# An antibody Fv against the loops and strands of a DUF1905 domain

The surface covered by this antibody Fv had two adjoining parts: a patch of strands and loops rich in aromatic side chains, and a long loop bearing arginine, tyrosine and phenylalanine. The target was a DUF1905 domain-containing protein from Microbacterium. Every structure and binding outcome here came from computation, with nothing measured.

Target sequence: MADPRLEVYRRDQVYPVRMIIEFDGDVFRWDAREDSAWFFTAVPPELSEEIREIPRPYRGFGSVRVRAQIGGSEWSTSIFPGSSGSYVLPLKKKVRDAESLVEGGPVSVRLEVLDG

Starting heavy and light chains: VH: QVQLTESGPGLVAPSQSLSITCTVSGFSLSRSPMHWVRQPPGKGLEWLVVIWADGDTNYNSALKSRLSISKDNSKSQVFLKMNSLQTDDTAMYYCARMSYDNYWGQGTTLTVSS VL: DIELTQSPATLSVTPGDSVSLSCRASQSVGLYFHWYQQKSHESPRLLIKYILFRESGIPSRFSGSGSGTDFTLSINSVETEDFGMYFCQQLHDDRVTFGGGTKLEIK

Computed backbone of the complex, before any changes:
Amino acid sequence: MADPRLEVYRRDQVYPVRMIIEFDGDVFRWDAREDSAWFFTAVPPELSEEIREIPRPYRGFGSVRVRAQIGGSEWSTSIFPGSSGSYVLPLKKKVRDAESLVEGGPVSVRLEVLDG
Amino acid sequence: QVQLTESGPGLVAPSQSLSITCTVSGFSLSRSPMHWVRQPPGKGLEWLVVIWADGDTNYNSALKSRLSISKDNSKSQVFLKMNSLQTDDTAMYYCARMSYDNYWGQGTTLTVSS
Amino acid sequence: DIELTQSPATLSVTPGDSVSLSCRASQSVGLYFHWYQQKSHESPRLLIKYILFRESGIPSRFSGSGSGTDFTLSINSVETEDFGMYFCQQLHDDRVTFGGGTKLEIK
Repeated sequence: MADPRLEVYRRDQVYPVRMIIEFDGDVFRWDAREDSAWFFTAVPPELSEEIREIPRPYRGFGSVRVRAQIGGSEWSTSIFPGSSGSYVLPLKKKVRDAESLVEGGPVSVRLEVLDG
Repeated sequence: QVQLTESGPGLVAPSQSLSITCTVSGFSLSRSPMHWVRQPPGKGLEWLVVIWADGDTNYNSALKSRLSISKDNSKSQVFLKMNSLQTDDTAMYYCARMSYDNYWGQGTTLTVSS
Repeated sequence: DIELTQSPATLSVTPGDSVSLSCRASQSVGLYFHWYQQKSHESPRLLIKYILFRESGIPSRFSGSGSGTDFTLSINSVETEDFGMYFCQQLHDDRVTFGGGTKLEIK
């Protein structure tokens, strides 16, 4: 049920792009060694496609800088194109602990795209 | 049907300068970064430089004084210039797109020999 | 400047063996870390992006793991087409470094 709002402005180069999305997802663990487990939530496929189509300043290596908010936690990070083509948001231990996120459990996410 | 094709002089004498060209198709240089990477025979990969879509650049710090990159978006070409060539600049030179997707050219060999 | 140290320099194996290739970064690179394969006379081919995610068309016997500064490429049951060079790459802070490479060769 996330509805991105898109303002298409280029910063000092023509139009800055601002996109805010909200979505509900699940916390999943990427199956890795016990000492290097990664936890993510996936941006829904339709929203991932919209993010991929935003006109951007054309920097980086395919990741997208975001301001993320889950509950009371708010931080700057990136979302990354996963194997399935959907972007994934890494969920670091500090955030998981603060927001009581558990593998297989729900998460509600707000992202503001910063590489716009 | 993204394609990247490098072209260059092949053989150059020491102390000379050269220009190597990357011609691209299937995407717009105005919306994509382009990288140069070289590989001496039998050795590893050495990143040289990126030109970003907006024309800004980042250079390998050890080689910055001898390198320059530019592009012509309308011709879909990226240019690498390198001054003061020495024999250890002999390598395969690749252009590559390292963005959301990853594409490499076939490379062009530069031999620096008298 | 972020340095990448790959080990071992050469790994000699028999097809069917399972192997791990190491890459260590001089500082944390987050998820900005890729693995490439390069066969003789070919351009590098991206295998694993962002430590973890196989590129399209890469066989499932390849997997990546690690975090912080220590990263591993694992090949489960090496096949004959897997022999060649493997390079790690970091792309943190819009600058690129490659590791020195590991040669995977038939015993």

Numbering runs sequentially along each chain and follows no antibody scheme. Each step was compared with the parent, the best design up to that point. Contacts named for a binder residue are with the target.

## The aromatic patch and the Phe61 loop

The first step combined light-chain Tyr50Phe, Leu52Trp and Phe53Leu in CDR-L2. Tyr50 had hydrogen-bonded to the backbone of target Phe61 and Ser63 and rested on Phe80 and Pro81. Leu52 and Phe53 had shared Trp30 and Phe40, with Leu52 also reaching Trp38, and Phe53 reaching Gly82 and Val88. With these substitutions, the binder was predicted to grip the target far worse. No reliable complex emerged. Enlarging one hydrophobic side chain while shrinking its neighbour may have spoiled the fit.

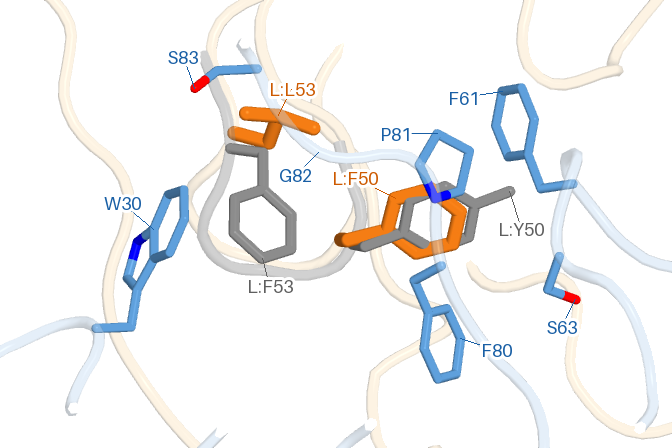
Light-chain Tyr50Phe and Phe53Leu are shown near target Trp30, Phe61 and Phe80, with old side chains gray, new ones orange and target residues blue. Here and below, any dashes link polar atoms that lie close in one sampled model; some don't hold up in repeat predictions, and the text doesn't count them.

Next came heavy-chain His35Trp and light-chain Asp94Thr. His35 had lain against target Phe61, while Asp94 only grazed Gly60 and Phe61. The pair greatly weakened predicted binding. Trp35 still met Phe61 and Thr94 brushed it, but heavy-chain Arg31 lost its packing on Tyr58. The bulky indole may have displaced the target loop.

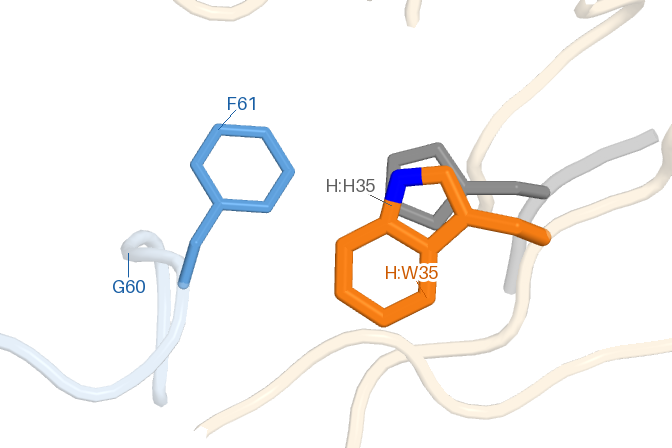
Heavy-chain His35Trp is shown beside target Gly60 and Phe61.

Heavy-chain Pro33Leu and Met34Ala were then combined with light-chain Asp94Gly. Pro33 and Asp94 had only skimmed the loop around target Gly60, and Met34 made no consistent contact. Under these substitutions, modelled binding was much worse, and the docking became uncertain. Such faint contacts do not explain the loss, though the proline and the normally buried methionine may have supported CDR-H1.

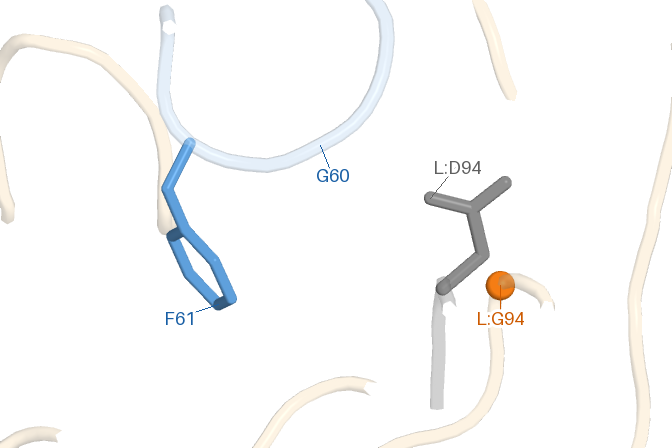
Light-chain Asp94Gly is shown near target Gly60 and Phe61.

Heavy-chain Arg31His and light-chain Tyr50Gly altered both variable domains. Arg31 had hydrogen-bonded to and lain along target Tyr58, while Tyr50 bridged the Phe61 loop and Phe80. Probably, by the prediction, this left the binder holding the target far less tightly. The complex could not be placed with confidence. Glycine would leave a gap where the ring had been, and histidine lacks arginine's reach.

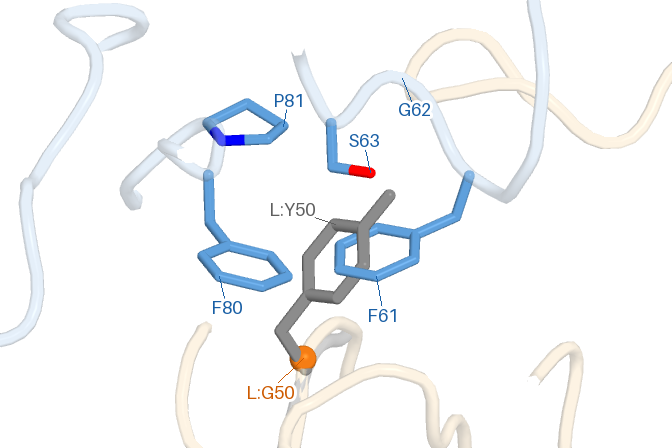
Light-chain Tyr50Gly is shown among target Phe61, Ser63, Phe80 and Pro81.

Light-chain Leu31Glu was paired with Tyr50Phe. Leu31 had nestled against target Trp38, Phe80 and Pro90, and Tyr50 sat across Phe80 from it, bonded to the loop backbone. When it came to this pair, predicted binding got much worse, with no dependable binding mode. A carboxylate against hydrophobic rings is costly to desolvate, making Glu31 the likelier cause.

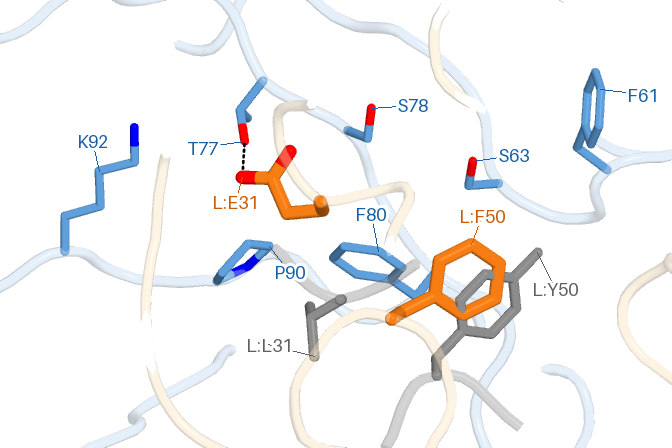
Light-chain Tyr50Phe and Leu31Glu are shown with target Phe61, Ser63, Phe80 and Pro90.

## The CDR3 loops and the light-chain face

Heavy-chain Ser99Ile and light-chain Leu91Asn flanked target Phe61. Ser99 had brushed Gly60 through Gly62, and Leu91 had pressed on the Phe61 ring. With both substitutions, the binder was predicted to grip about the same. Both new side chains contacted Phe61, while heavy-chain Arg31 lost its packing on Tyr58. Either both positions were tolerant, or a gain offset a loss.

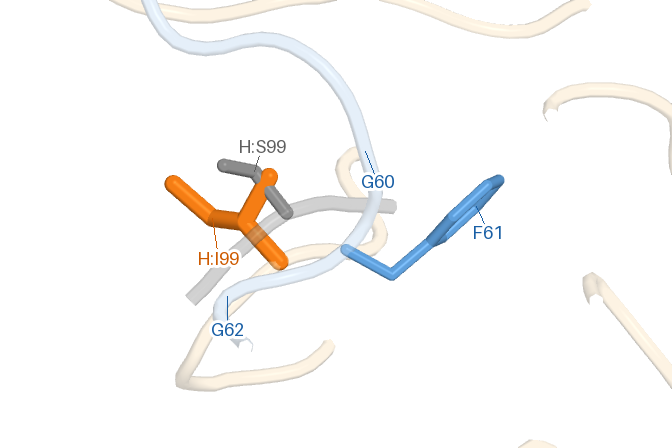
Heavy-chain Ser99Ile is shown beside target Gly60, Phe61 and Gly62.

Light-chain Leu31Gln and Tyr32Phe changed neighbours in CDR-L1. Leu31 had covered target Trp38, Phe80 and Pro90, while Tyr32 leaned on Phe80 and hydrogen-bonded to Ser63 and Ser78. Together they sharply weakened computed binding, leaving no trustworthy structure of the complex. An amide now faced a hydrophobic patch and the tyrosine hydroxyl was gone, and either could have mattered.

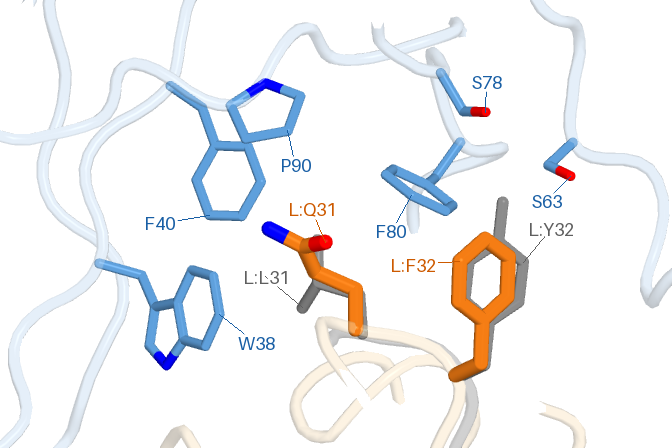
Light-chain Leu31Gln and Tyr32Phe are shown with target Trp38, Ser63, Ser78 and Phe80.

Heavy-chain Asp54Ser came with light-chain Phe53His. Asp54 had formed a salt bridge with target Arg59, and Phe53 had sat among Trp30, Phe40, Gly82 and Val88. Under this pair, predicted binding was far worse, and the binder's position was unresolved. Serine cannot supply the charge, and a smaller, polar ring probably suited the hydrophobic site poorly.

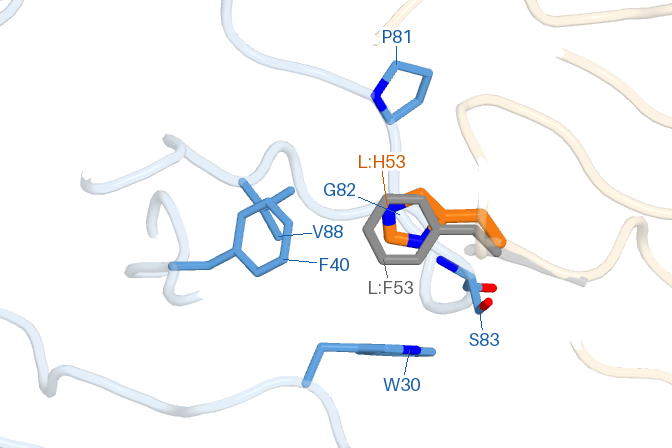
Light-chain Phe53His is shown near target Trp30, Phe40 and Val88, with the variant laid onto the parent's pose.

Heavy-chain Ser30Gly accompanied light-chain Leu31Gln. Ser30 had only grazed target Tyr58, whereas Leu31 lay against Trp38, Phe80 and Pro90. These substitutions probably left the binder much more loosely bound, as modelled, again without a credible docking. Every polar replacement of Leu31 had now fared badly with a different partner, suggesting a need for a hydrophobic side chain.

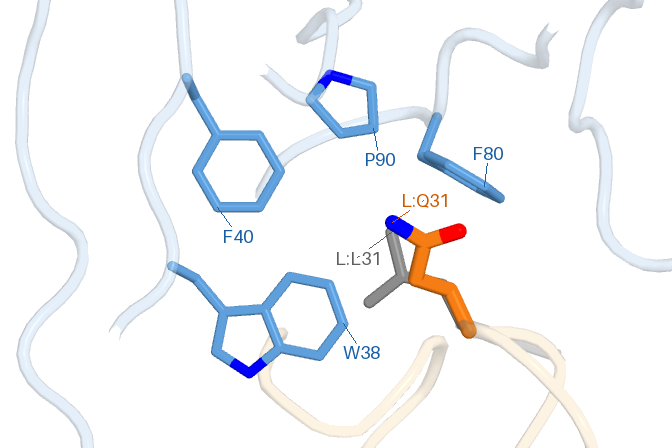
Light-chain Leu31Gln is shown against target Trp38, Phe40, Phe80 and Pro90.

Light-chain Leu52Ile and Phe53Asn changed the pair that had covered target Trp30 and Phe40. As for these substitutions, predicted binding got far worse, and no convincing complex formed. Isoleucine keeps leucine's size while branching closer to the backbone, but asparagine gives up the whole ring, so I suspected position 53 more.

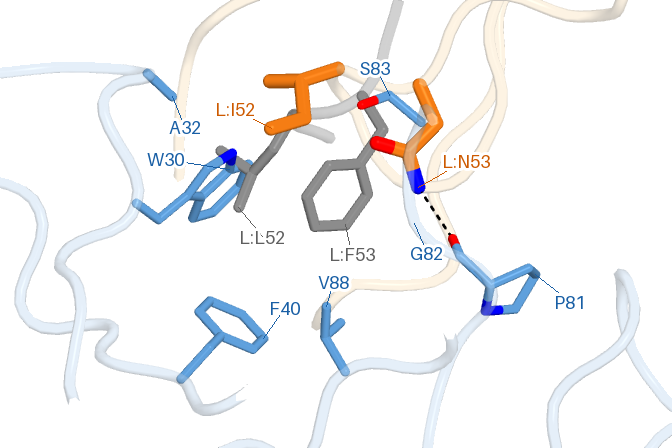
Light-chain Phe53Asn and Leu52Ile are shown beside target Trp30, Phe40 and Val88.

## Around Tyr58, Arg59 and Phe61

Heavy-chain Trp52Ile was combined with light-chain Tyr50Phe. Trp52 had stretched along target Arg59, Gly60 and Phe61, and Tyr50 had hydrogen-bonded to that loop's backbone. With this pair, the binder was predicted to grip better, and it became the parent.

Ile52 only grazed Arg59, while Phe50 packed against Phe61, Ser63, Phe80 and Pro81. Target Phe61 left heavy-chain His35 and met heavy-chain Asn102 and light-chain His34 and Leu46. The heavy-chain Asp56 salt bridge to Arg59 and the light-chain Tyr32 bond to Ser63 were lost. Phe61 apparently settled differently between the chains, which may have outweighed those losses. The Tyr50 hydroxyl seemed dispensable, pointing to the partner substitutions in the earlier Tyr50Phe variants.

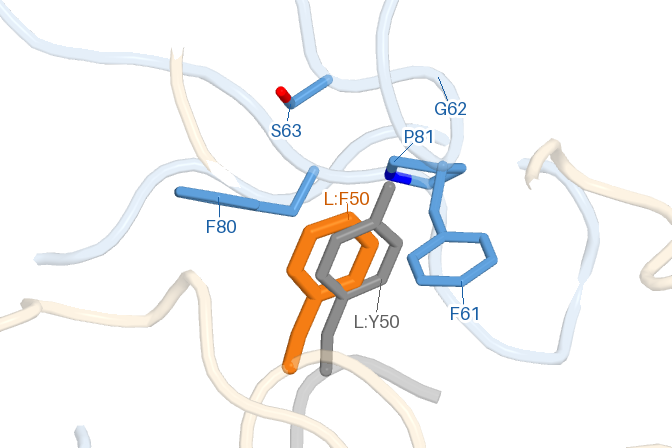
Light-chain Tyr50Phe is shown among target Phe61, Ser63, Phe80 and Pro81.

Heavy-chain Pro33Val and Ser99Tyr followed. In this parent, Pro33 rested on target Tyr58, and Ser99 skimmed Tyr58, Gly60 and Phe61. The substitutions weakened predicted binding. Val33 touched Tyr58 and Arg59, and Tyr99 spread over Tyr58, Arg59, Phe61 and Gly62, but heavy-chain Tyr100 lost Tyr58. The added contact may have come with crowding, or with a less well-shaped CDR-H1.

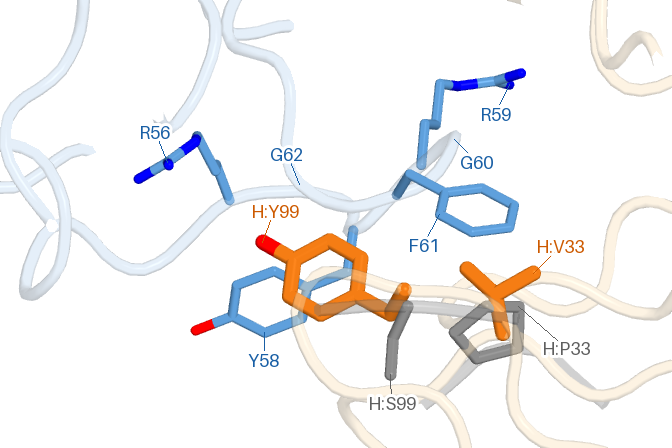
Heavy-chain Ser99Tyr and Pro33Val are shown along target Tyr58, Arg59 and Phe61.

Heavy-chain Ile52Trp restored the original residue, alongside light-chain Asp94Tyr. Ile52 had scarcely reached target Arg59, with which Asp94 now formed a salt bridge. Under these substitutions, computed binding was better, and both were carried forward.

Trp52 lay against Arg59 and Phe61, and Tyr94 against Arg59. Heavy-chain Asp54 and Asp56 regained their salt bridges to Arg59, and Arg31 its hydrogen bond to Tyr58, although heavy-chain Met98 lost Phe61 and Tyr100 lost Tyr58 and Gly62. Aromatic rings and carboxylates together plausibly made a good setting for the arginine. This design differed from the start only by light-chain Tyr50Phe and Asp94Tyr, so the earlier gain had not required Ile52.

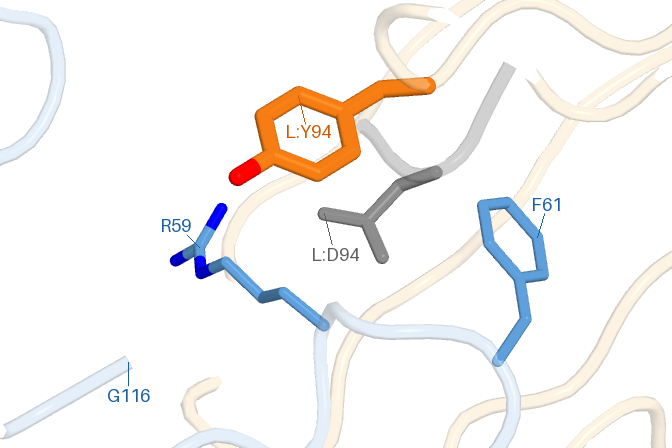
Light-chain Asp94Tyr is shown near target Arg59 and Phe61, with the old binder laid onto the new pose.

Heavy-chain Ala53Ile and Ser99Arg came with light-chain Arg54Lys. Ala53 had brushed target Pro57 and Tyr58, Ser99 had brushed Phe61 and Gly62, and Arg54 had made a backbone hydrogen bond with Ser83. The prediction was that these probably left the binder less tightly bound. Lys54 kept that bond, Ile53 reached Pro57, and heavy-chain Arg99, Pro33 and Tyr100 gathered on Tyr58. However, heavy-chain Arg31 lost Tyr58 and light-chain Tyr32 lost its bond to Ser78. The larger side chains may have shifted the loop.

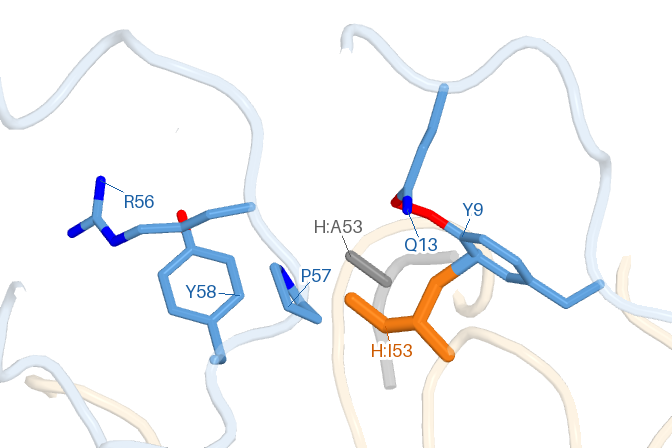
Heavy-chain Ala53Ile is shown beside target Arg56, Pro57 and Tyr58.

## The flanks of the site and CDR-L3

Heavy-chain Arg31Thr was paired with light-chain Phe53Trp. Arg31 had held target Tyr58, while Phe53 touched Trp30, Phe40, Gly82, Ser83 and Val88. When it came to these two, modelled binding got far worse. Thr31 hardly reached Tyr58. Trp53 stayed in the patch and added Phe80, but the backbone bond between light-chain Arg54 and Ser83 disappeared. The indole may have pushed CDR-L2 outward while the other flank loosened.

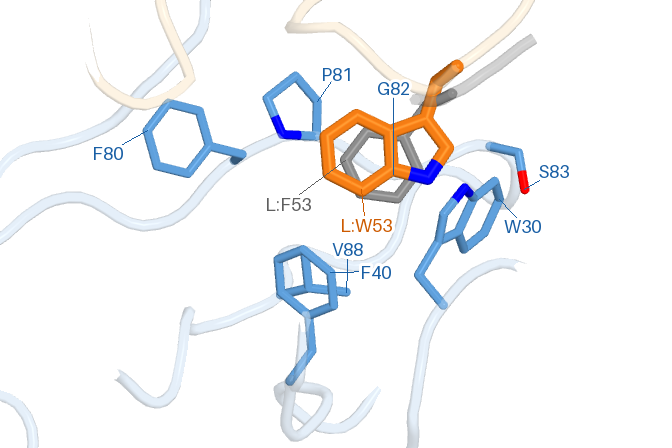
Light-chain Phe53Trp is shown among target Trp30, Phe40, Phe80 and Ser83.

Light-chain Val29Leu, Leu91Ile and His92Lys were introduced together. Only Leu91 had made steady contact, with target Phe61. With these substitutions, the binder was predicted to grip better, and this became the parent. Ile91 kept Phe61, and Leu29 and Lys92 stayed clear of the target. Heavy-chain Trp52 gained Tyr58, Asp54 gained Pro57, and Ala53 formed a backbone-to-backbone hydrogen bond with Pro57. The light-chain Tyr32 bond to Ser63, which had reappeared in the previous parent, was lost. The benefit looked indirect, and no single substitution could be credited.

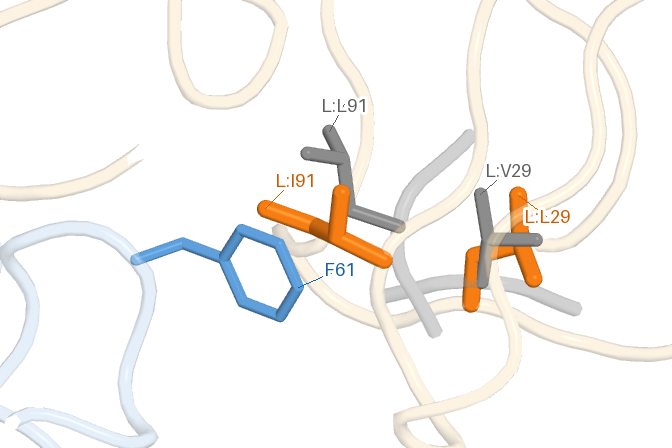
Light-chain Leu91Ile and Val29Leu are shown with target Phe61.

Heavy-chain Ser99Asp and light-chain Tyr94Glu added two negative charges. Ser99 had skimmed target Tyr58, Phe61 and Gly62, and Tyr94 had lain against Arg59. The pair left predicted binding essentially unchanged, so the parent stayed. Asp99 remained peripheral, and Glu94 both packed on Arg59 and formed a salt bridge with it. That gain may have been cancelled as heavy-chain Trp52 lost Tyr58, heavy-chain Ala53 its bond to Pro57, and light-chain Leu31 its contact with Pro90.

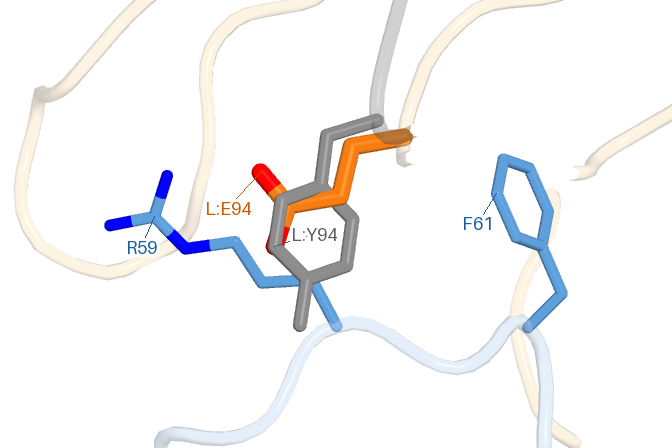
Light-chain Tyr94Glu is shown beside target Arg59 and Phe61.

## What this surface asked of a binder

The best design carried light-chain Val29Leu, Tyr50Phe, Leu91Ile, His92Lys and Asp94Tyr with the original heavy chain. Its interface was modelled confidently, and it was predicted to bind far better than the start.

Final sequences: VH: QVQLTESGPGLVAPSQSLSITCTVSGFSLSRSPMHWVRQPPGKGLEWLVVIWADGDTNYNSALKSRLSISKDNSKSQVFLKMNSLQTDDTAMYYCARMSYDNYWGQGTTLTVSS VL: DIELTQSPATLSVTPGDSVSLSCRASQSLGLYFHWYQQKSHESPRLLIKFILFRESGIPSRFSGSGSGTDFTLSINSVETEDFGMYFCQQIKDYRVTFGGGTKLEIK

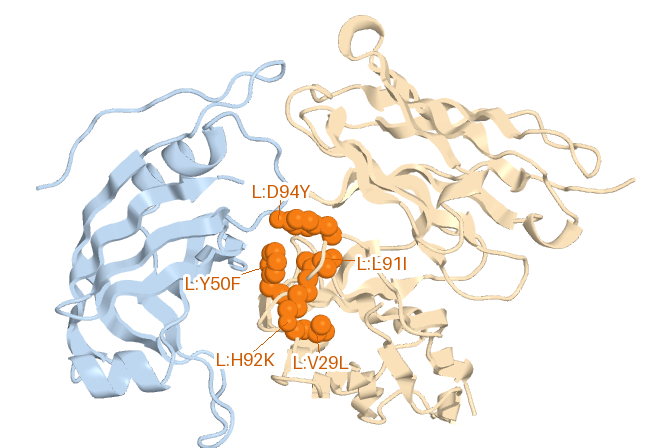
The final complex is shown with the target pale blue, the binder pale orange and side chains that differ from the start as orange spheres.

No substitution was tried alone, so these preferences are inferred. On the target's Trp30, Trp38, Phe40 and Phe80 patch, the predictions favored closely fitted hydrophobic side chains: light-chain Leu31, Leu52 and Phe53, with a ring at 50 and Tyr32 bonding to Ser78. Target Phe61 was enclosed by heavy-chain His35, Trp52 and Met98 and light-chain Ile91 and Val96. For target Arg59, they favored the heavy-chain Asp54 and Asp56 carboxylates, with Trp52 and light-chain tyrosine or glutamate at 94 alongside. Heavy-chain Arg31 offered the reach for Tyr58, and Tyr100 hydrogen-bonded to target Arg52.

The predictions argued against polar residues at light-chain 31, any tested replacement of light-chain Phe53, and glycine at light-chain 50. In the heavy chain, they disfavored replacing Arg31 or Pro33, and placing tryptophan at 35 or tyrosine or arginine at 99. Throughout, they favored bulk only where it left the neighbouring contacts intact.